# Shaping a minibinder against a Pseudorhodoplanes phasin

The surface this binder covers is largely hydrophobic, formed by helices and a loop near the N-terminus of its target, a phasin family protein from Pseudorhodoplanes sp. The 65-residue minibinder meets it mainly with its first and third helices. All structures and binding effects described here are computed rather than measured.

Target sequence: MSPNDSPPKWPLPSFNPTDFAMLGKENAEKLMDMQKELSKLVEQANTDWLARLEMERNLAAELGEKLSSAKTLPDAAKAYQEWMARRMEAMTKDSQKFLADSQKFVSSMTRFLSAGGRSPGT

Starting binder: SARQRAAAVRQLARALRRFKSRDPRRRERVVRFLERTAEGIERGEPGEPAFFRALRAVLYFLRNP

Here is the predicted structure of the unmutated complex.
Amino acid sequence: MSPNDSPPKWPLPSFNPTDFAMLGKENAEKLMDMQKELSKLVEQANTDWLARLEMERNLAAELGEKLSSAKTLPDAAKAYQEWMARRMEAMTKDSQKFLADSQKFVSSMTRFLSAGGRSPGT
Amino acid sequence: SARQRAAAVRQLARALRRFKSRDPRRRERVVRFLERTAEGIERGEPGEPAFFRALRAVLYFLRNP
């Protein structure tokens, strides 16, 4: 878990259409579309990270209250088990969505690289 | 999973190696960066930041292919 409160700030590509002009107009448009999709992935990851950080903070506070009140080891163990289950559920859902979105983007980029070397460089 | 992210980065590296470039040495530097990034992801480097750095590097290369 990250120790600082700021969201992870992955560098977003900041490209103008002229940045890709060496590849021709059609390829420049495709790459600008891919840059927009990458920006959406990064923004979604940052938003999800902030929401997860807040959720983990709330779950940790709730666990702390239950542990302070626990009179027996079984009570404390149950509180910890419930806390872990809620964290694992959230992690699983976020990972599946992010992976699917990321794989779709990587497939598009791979297809472009495999095809694009024939058009502007010939 | 870390293996899936690393495999995706290696897929990009293979595709980029075949991409025709005016500067093959620069292309190869990016390919090696992608391959090292995939290894780091498999070894437990935080995968999401490394994955985005790899995607960004390919877009940067394509500014002057």
């Amino acid at each position: 878990m990250s120790p600082n409160d700021s969201p992870p700030k992955w560098p977003l590509p900041s490209f103008n259409p002229t940045d890709f002009a060496m590849l021709g107009k059609e390829n420049a448009e495709k790459l600008m579309d891919m840059q927009k999709e990458l920006s959406k992935l990064v923004e979604q990851a940052n938003t999800d990270w902030l929401a997860r950080l807040e959720m983990e903070r709330n779950l940790a506070a709730e666990l702390g209250e239950k542990l302070s009140s626990a009179k027996t080891l079984p009570d404390a163990a149950k509180a910890y088990q419930e806390w872990m289950a809620r964290r694992m559920e959230a992690m699983t859902k976020d990972s599946q969505k992010f992976l699917a979105d990321s794989q779709k983007f990587v497939s598009s980029m791979t297809r472009f690289l495999s095809a694009g070397g024939r058009s502007p460089g010939t | 999973s870390a293996r899936q992210r690393a495999a995706a980065v290696r897929q990009l590296a293979r595709a980029l190696r075949r991409f025709k470039s005016r500067d093959p040495r620069r292309r190869e530097r990016v390919v090696r960066f992608l391959e090292r990034t995939a290894e780091g992801i498999e070894r437990g480097e935080p995968g999401e930041p490394a994955f985005f750095r790899a995607l960004r590097a390919v877009l940067y290369f394509l500014r002057n292919p």

Each round alters the best design so far. Target residues are marked as such; all others belong to the binder.

## The two contact helices

Does tryptophan in place of Gln11 strengthen binding to the target?

Prediction: No, binding gets much weaker. Gln11, in the first helix, rests against target Thr110, whereas the variant cannot be placed reliably on the target. The bulky indole may not fit here.

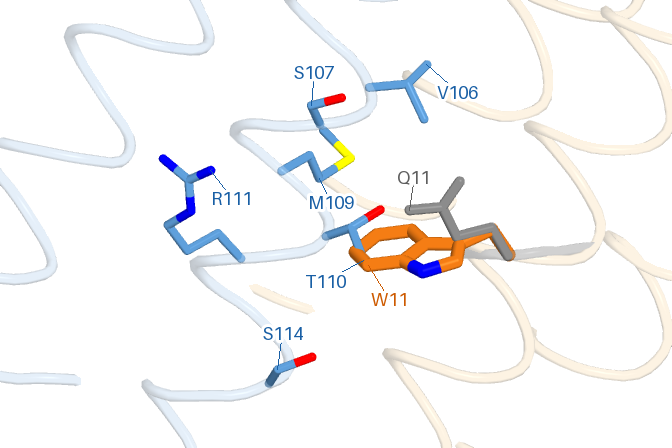
Tryptophan (orange) in place of Gln11 (gray), overlaid on the earlier pose, with target Val106, Thr110 and Ser114 in blue. The close-ups each come from a single predicted structure, whose polar contacts are dashed; the discussion ignores those that don't recur across predictions.

Is tyrosine in place of Leu12, with leucine in place of Tyr60, an upgrade over the best design so far?

Prediction: No, it's a large downgrade. Leu12 lies against target Val106, Met109 and Thr110, and Tyr60, in the third helix, against target Phe15. No dependable complex emerges. Crowding at position 12 is plausible, but the substitutions are not separated.

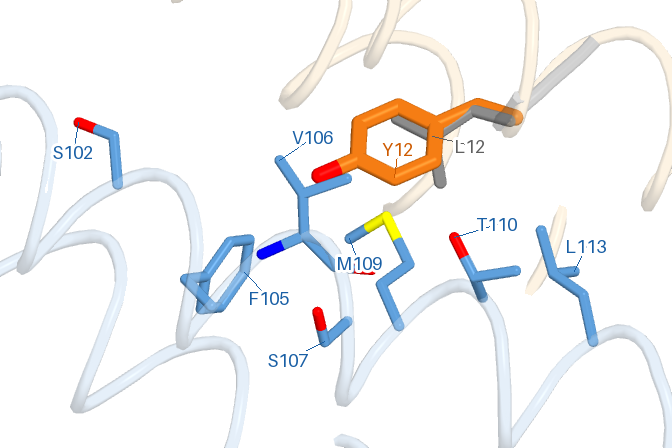
Tyrosine in place of Leu12, overlaid on the earlier pose beside target Val106, Met109 and Thr110.

Does tryptophan in place of Tyr60 reduce the binder's hold?

Prediction: No, the hold is about the same. The new ring loses target Phe15 and finds no lasting partner. Elsewhere, Pro65 gains target Met22 and Phe52 loses target Trp10. The contact made by Tyr60 appears dispensable.

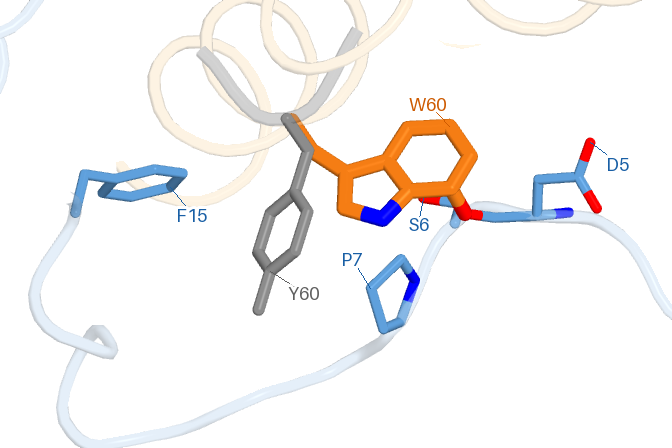
Tryptophan in place of Tyr60, with target Pro7 and Phe15.

Do arginine in place of Ala15 and glycine in place of Phe52 strengthen binding?

Prediction: No, binding gets weaker. Ala15 touches target Leu113, while Phe52 sits among target Trp10, Leu38, Leu41, Val42, Ala45 and Phe98. The variant's placement is uncertain. Glycine removes a well-packed ring and arginine brings bulk and charge to a nonpolar contact, so either could be responsible.

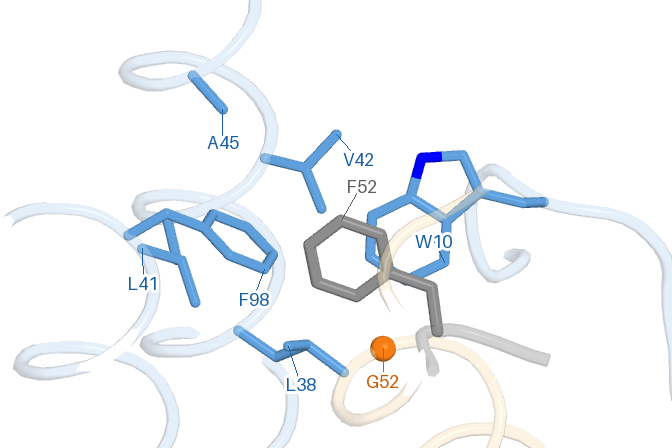
Glycine in place of Phe52, with target Trp10, Leu38, Val42 and Phe98.

Are alanine in place of Leu12 and aspartate in place of Phe19 an upgrade?

Prediction: No, they're a steep downgrade. Leu12 covers the patch around target Val106, and Phe19, in the loop after the first helix, covers target Leu113, Gly116 and Gly117. Both substitutions remove hydrophobic surface, which may explain why no convincing bound arrangement remains.

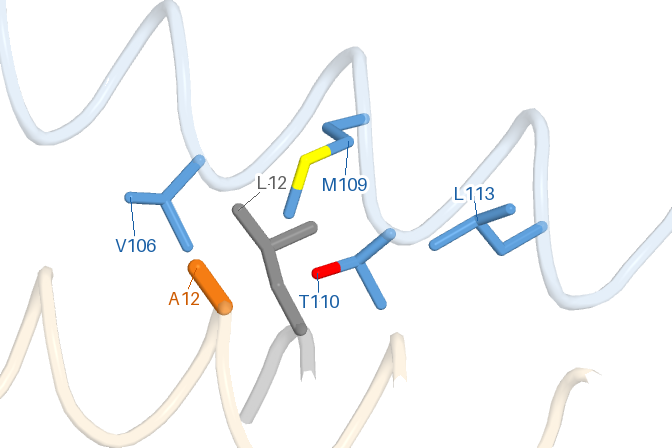
Alanine in place of Leu12, with target Val106, Met109, Thr110 and Leu113.

Does valine in place of Tyr60 loosen the hold?

Prediction: No, the hold is essentially unaffected. Valine meets target Phe15 as tyrosine does. This tolerance suggests that the second round's loss owes more to position 12.

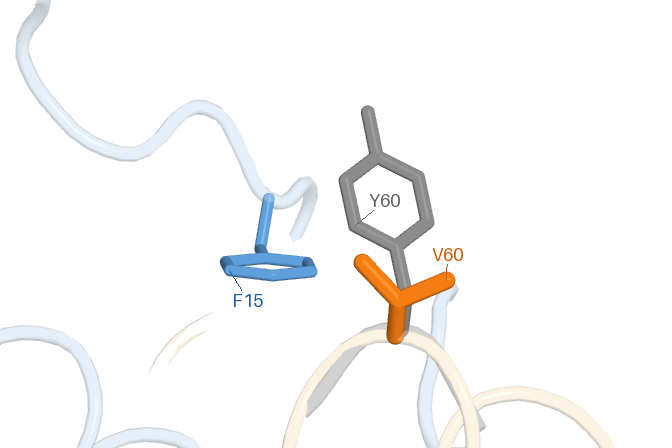
Valine in place of Tyr60, beside target Phe15.

Does phenylalanine in place of Leu16 strengthen binding?

Prediction: No, binding weakens. Leu16, in the first helix, leans on target Leu113, and with phenylalanine the complex becomes uncertain. Both side chains are hydrophobic, so size or shape is the likely difficulty.

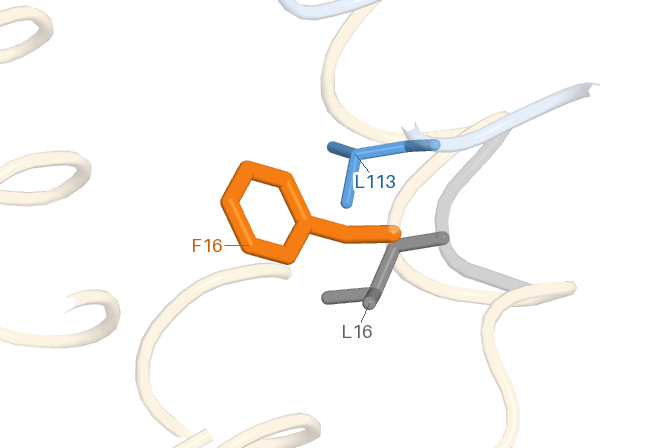
Phenylalanine in place of Leu16, beside target Leu113.

## Along the third helix

Are lysine in place of Arg56 and phenylalanine in place of Leu62 an upgrade?

Prediction: No, they're a sideways move. Arg56 only grazes target Pro11 and Leu38, while lysine reaches target Leu12. Phenylalanine keeps target Leu31, Phe112 and Leu113 and adds target Phe20 and Leu23. Wider contact need not improve predicted binding, and neither substitution is kept.

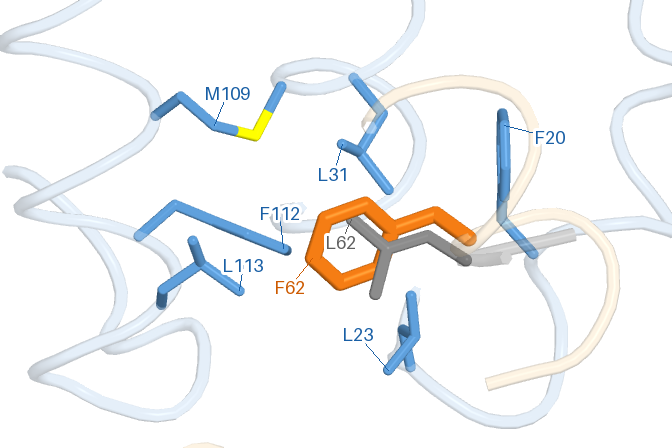
Phenylalanine in place of Leu62, among target Phe20, Leu23, Leu31, Phe112 and Leu113.

Does phenylalanine in place of both Val58 and Pro65 reduce the hold?

Prediction: Yes, greatly. Val58 sits against target Met109 and Leu113, and the terminal Pro65 against target Leu23. The variant has no trustworthy placement. A ring at position 58 might push the helices apart, though the terminal change could also contribute.

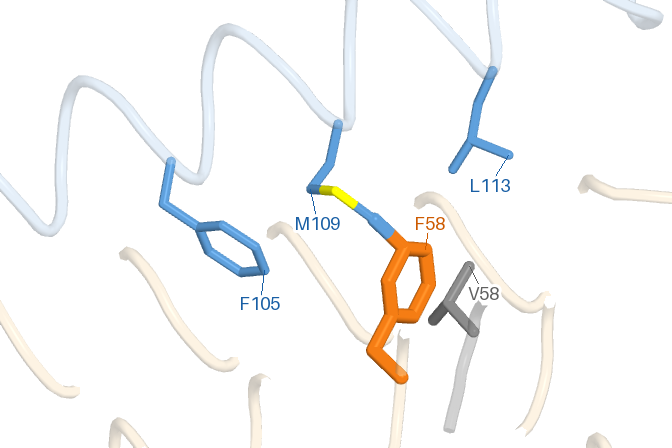
Phenylalanine in place of Val58, with target Phe105, Met109 and Leu113.

Do tyrosine in place of Leu59 and serine in place of Pro65 strengthen binding?

Prediction: No, binding gets far weaker. Leu59 contacts target Phe15 and Met109, and Pro65 target Leu23; their replacements cannot be located with confidence. Each brings a hydroxyl to a nonpolar contact, and tyrosine adds rigid bulk, any of which might hurt.

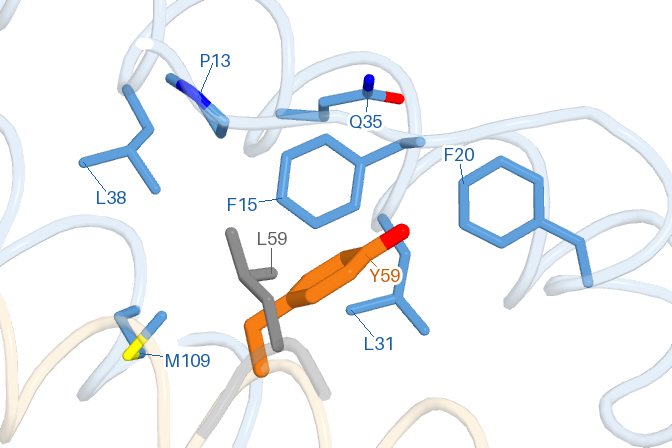
Tyrosine in place of Leu59, with target Phe15, Phe20 and Met109.

Is proline in place of Glu48 an upgrade over the best design so far?

Prediction: Yes, it's an upgrade, and Pro48 is carried forward. Glutamate touches target Phe98, while proline touches both target Phe98 and Leu99. Proline often suits the start of a helix, and its uncharged ring probably matches these neighbors better. The first helix also resettles: Arg5 takes over target Leu99 from Gln4, Ala8 trades target Val106 for Gln103, and Ala15 takes over target Thr110 from Gln11.

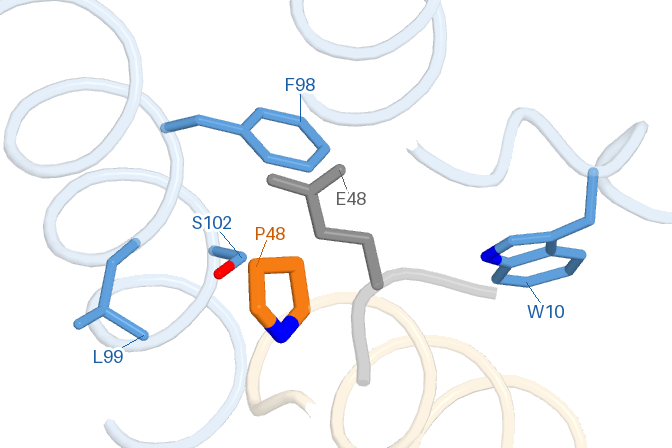
Proline in place of Glu48, with target Phe98 and Leu99.

## The first helix, its loop and their neighbors

Do tyrosine in place of Phe19 and glutamine in place of Arg56 reduce the hold?

Prediction: Yes, the hold is reduced. Tyrosine keeps target Leu113 and Gly116 but loses target Leu23, which Phe19 now reaches. Glutamine touches target Pro13, as Arg56 now does. Among other shifts, Pro48 leaves target Phe98. Neither substitution can be singled out.

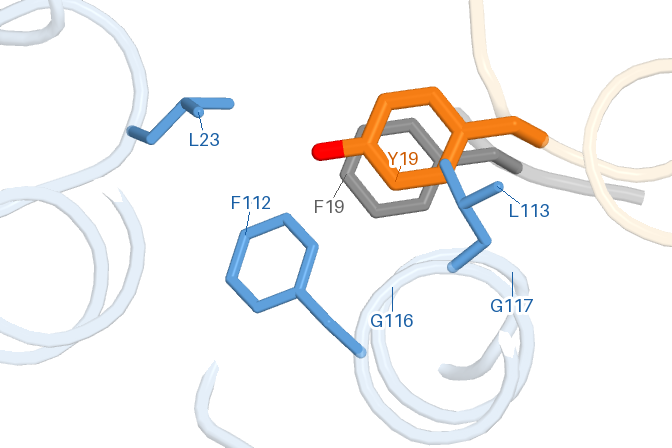
Tyrosine in place of Phe19, with target Leu23, Leu113 and Gly116.

Do glutamate in place of Gln11 and methionine in place of Leu59 strengthen binding?

Prediction: Yes, binding strengthens, and both are carried forward. Position 11 still just brushes target Thr110, and methionine meets target Phe15, Phe20 and Met109, as leucine does. Phe19 loses target Leu23 and Arg22 loses target Met22. These contacts don't explain the gain; flexible methionine may fit better, or glutamate may stabilize its arginine-rich helix.

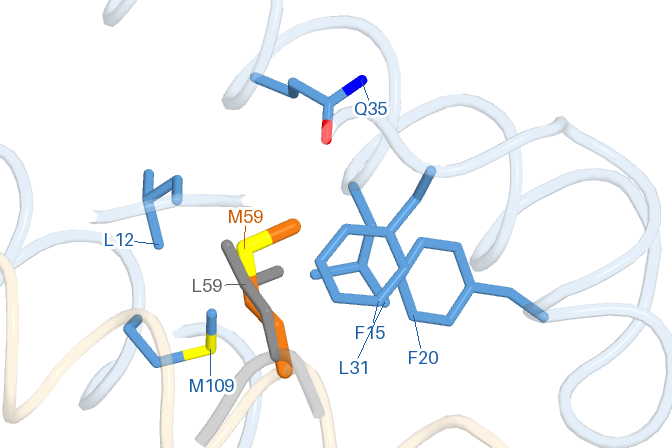
Methionine in place of Leu59, with target Phe15, Phe20 and Met109.

Is leucine in place of Ala8 an upgrade?

Prediction: No, it's a downgrade. Alanine only skims the surface, while leucine presses against target Ser102, Gln103 and Val106. However, Leu12 loses target Thr110, and Arg5 and Pro48 lose target Leu99. The added bulk seems to displace existing packing.

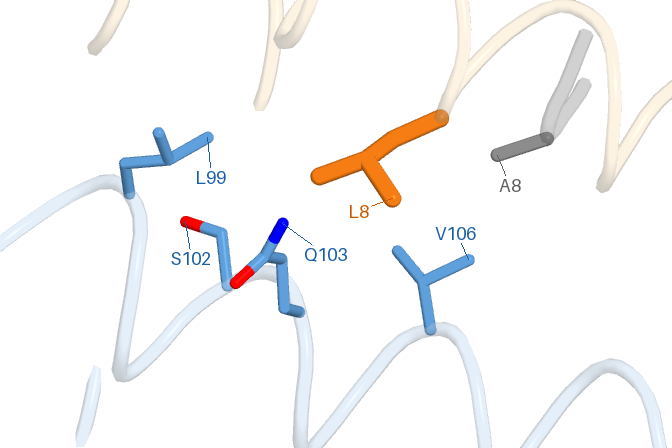
Leucine in place of Ala8, with target Ser102, Gln103 and Val106.

Does leucine in place of both Ala8 and Pro49 weaken the hold?

Prediction: Yes, the hold weakens. Leu49 reaches target Trp10, where Pro49 now has no lasting contact. Yet Leu8 makes the same contacts as in the previous round, and the same losses recur, apparently without enough compensation.

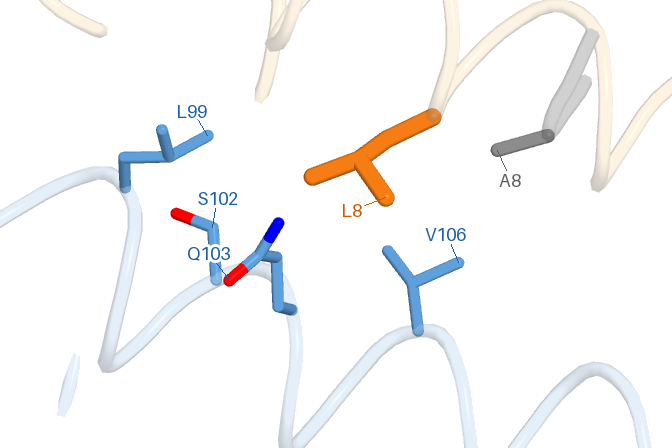
Leucine in place of Ala8, with target Leu99, Ser102, Gln103 and Val106.

Does arginine in place of Lys20 strengthen binding?

Prediction: No, binding stays about the same, and lysine remains. This loop lysine has no regular partner, whereas arginine hydrogen-bonds to the backbone of target Gly116. Competition from water may leave such a bond worth little.

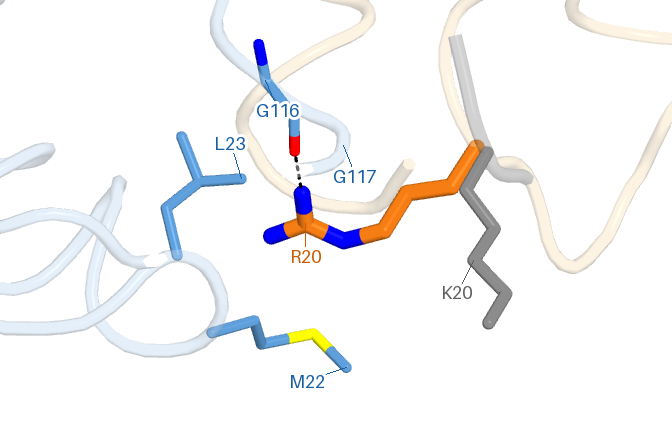
Arginine in place of Lys20, with target Gly116 and Gly117.

## Around target Phe15, Asp19 and Phe20

Is leucine in place of Arg63 an upgrade?

Prediction: No, it's a severe downgrade. Arg63, at the end of the third helix, lies along target Phe15, Asp19 and Phe20 and forms a salt bridge with that aspartate. Leucine retains only target Phe15. Losing the charge pair is a likely cause.

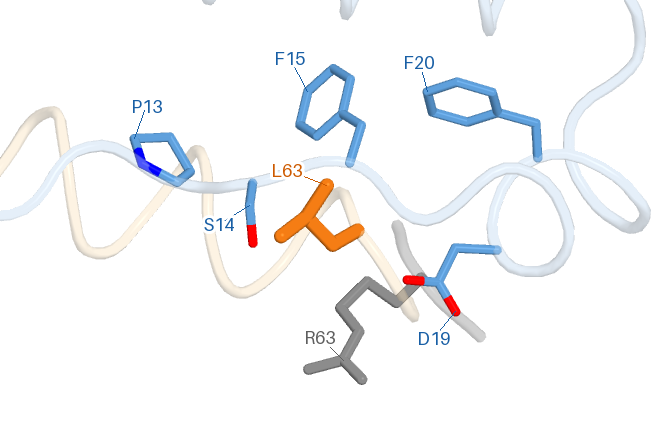
Leucine in place of Arg63, with target Pro13, Phe15, Asp19 and Phe20.

Do glutamine in place of Arg56 and leucine in place of Arg63 reduce the hold?

Prediction: Yes, sharply. Glutamine keeps only a glancing touch on target Pro13. This time Leu63 reaches target Asp19 and Phe20, but it cannot pair charges. Both Leu63 variants lack the salt bridge despite different packing, which supports its importance.

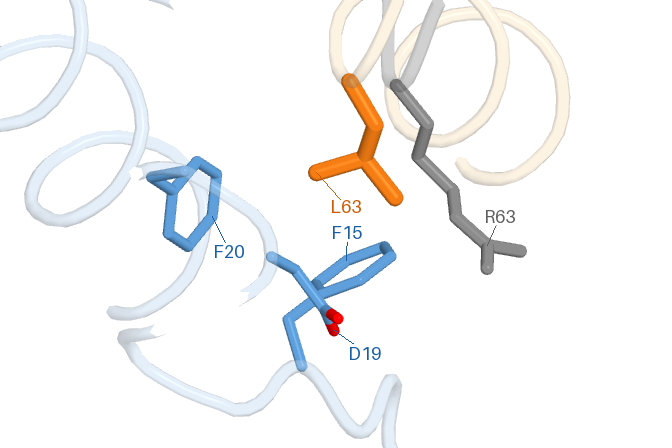
Leucine in place of Arg63, beside target Phe15, Asp19 and Phe20.

Does glutamine in place of both Met59 and Tyr60 strengthen binding?

Prediction: No, binding gets weaker. Gln59 keeps target Phe20 but loses target Phe15 and Met109, Gln60 makes no persistent contact, and Arg63 loses packing against target Phe15 and Asp19. Since position 60 tolerates other changes, a polar amide at 59 is the likelier cause, though it is not tested alone.

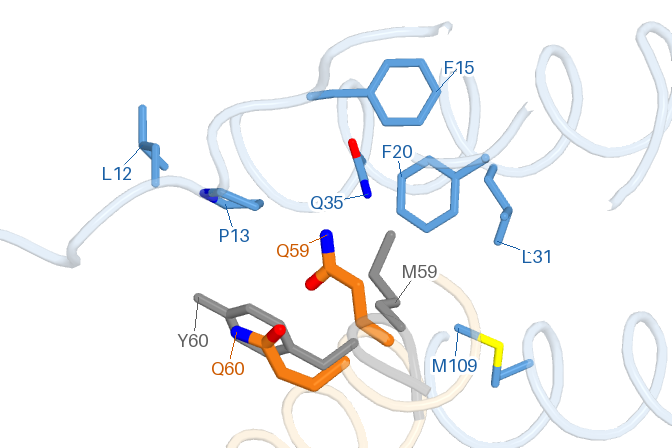
Glutamine in place of Met59 and Tyr60, with target Phe15, Phe20 and Met109.

## The whole interface

The best design overall carries glutamate in place of Gln11, proline in place of Glu48 and methionine in place of Leu59. It is predicted to bind far better than the starting binder.

Final binder: SARQRAAAVRELARALRRFKSRDPRRRERVVRFLERTAEGIERGEPGPPAFFRALRAVMYFLRNP

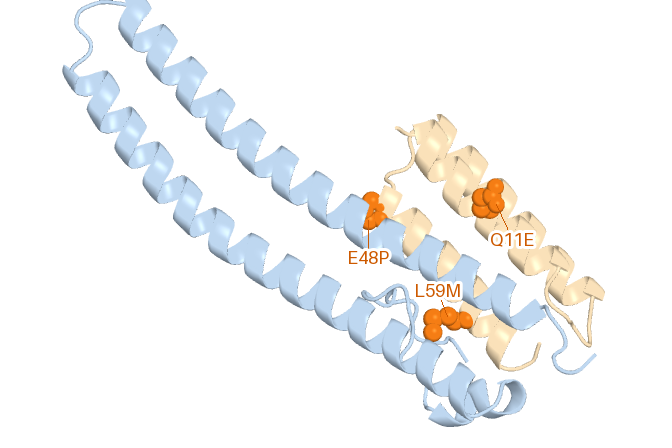
The final complex, with the target pale blue, the binder pale orange and the substituted side chains as orange spheres.

The predictions favor a closely fitted hydrophobic face. Leu12, Ala15, Leu16, Leu55 and Val58 supply small or medium aliphatic side chains along the target helix from Phe105 to Leu113. Rings flank them: Phe19 by target Leu113, Phe51 by target Val106, and Phe52 among target Trp10, Leu38 and Phe98. Phe51 and Leu55 are never varied, so their roles rest on modelled contacts alone.

They also favor proline at 48 beside target Phe98 and Leu99, methionine at 59 together with glutamate at 11, and arginine at 63 to pair with target Asp19. Position 60 accepts valine or tryptophan, and position 62 accepts phenylalanine, at least alongside Lys56.

The predictions disfavor added bulk at 8, 11 and 16, and loss of the salt bridge. Paired substitutions argue, less certainly, against resizing Leu12, enlarging Ala15 or Val58, removing the ring at 19 or 52, and putting polar groups at 59. An extra contact, by itself, is no assurance of better predicted binding.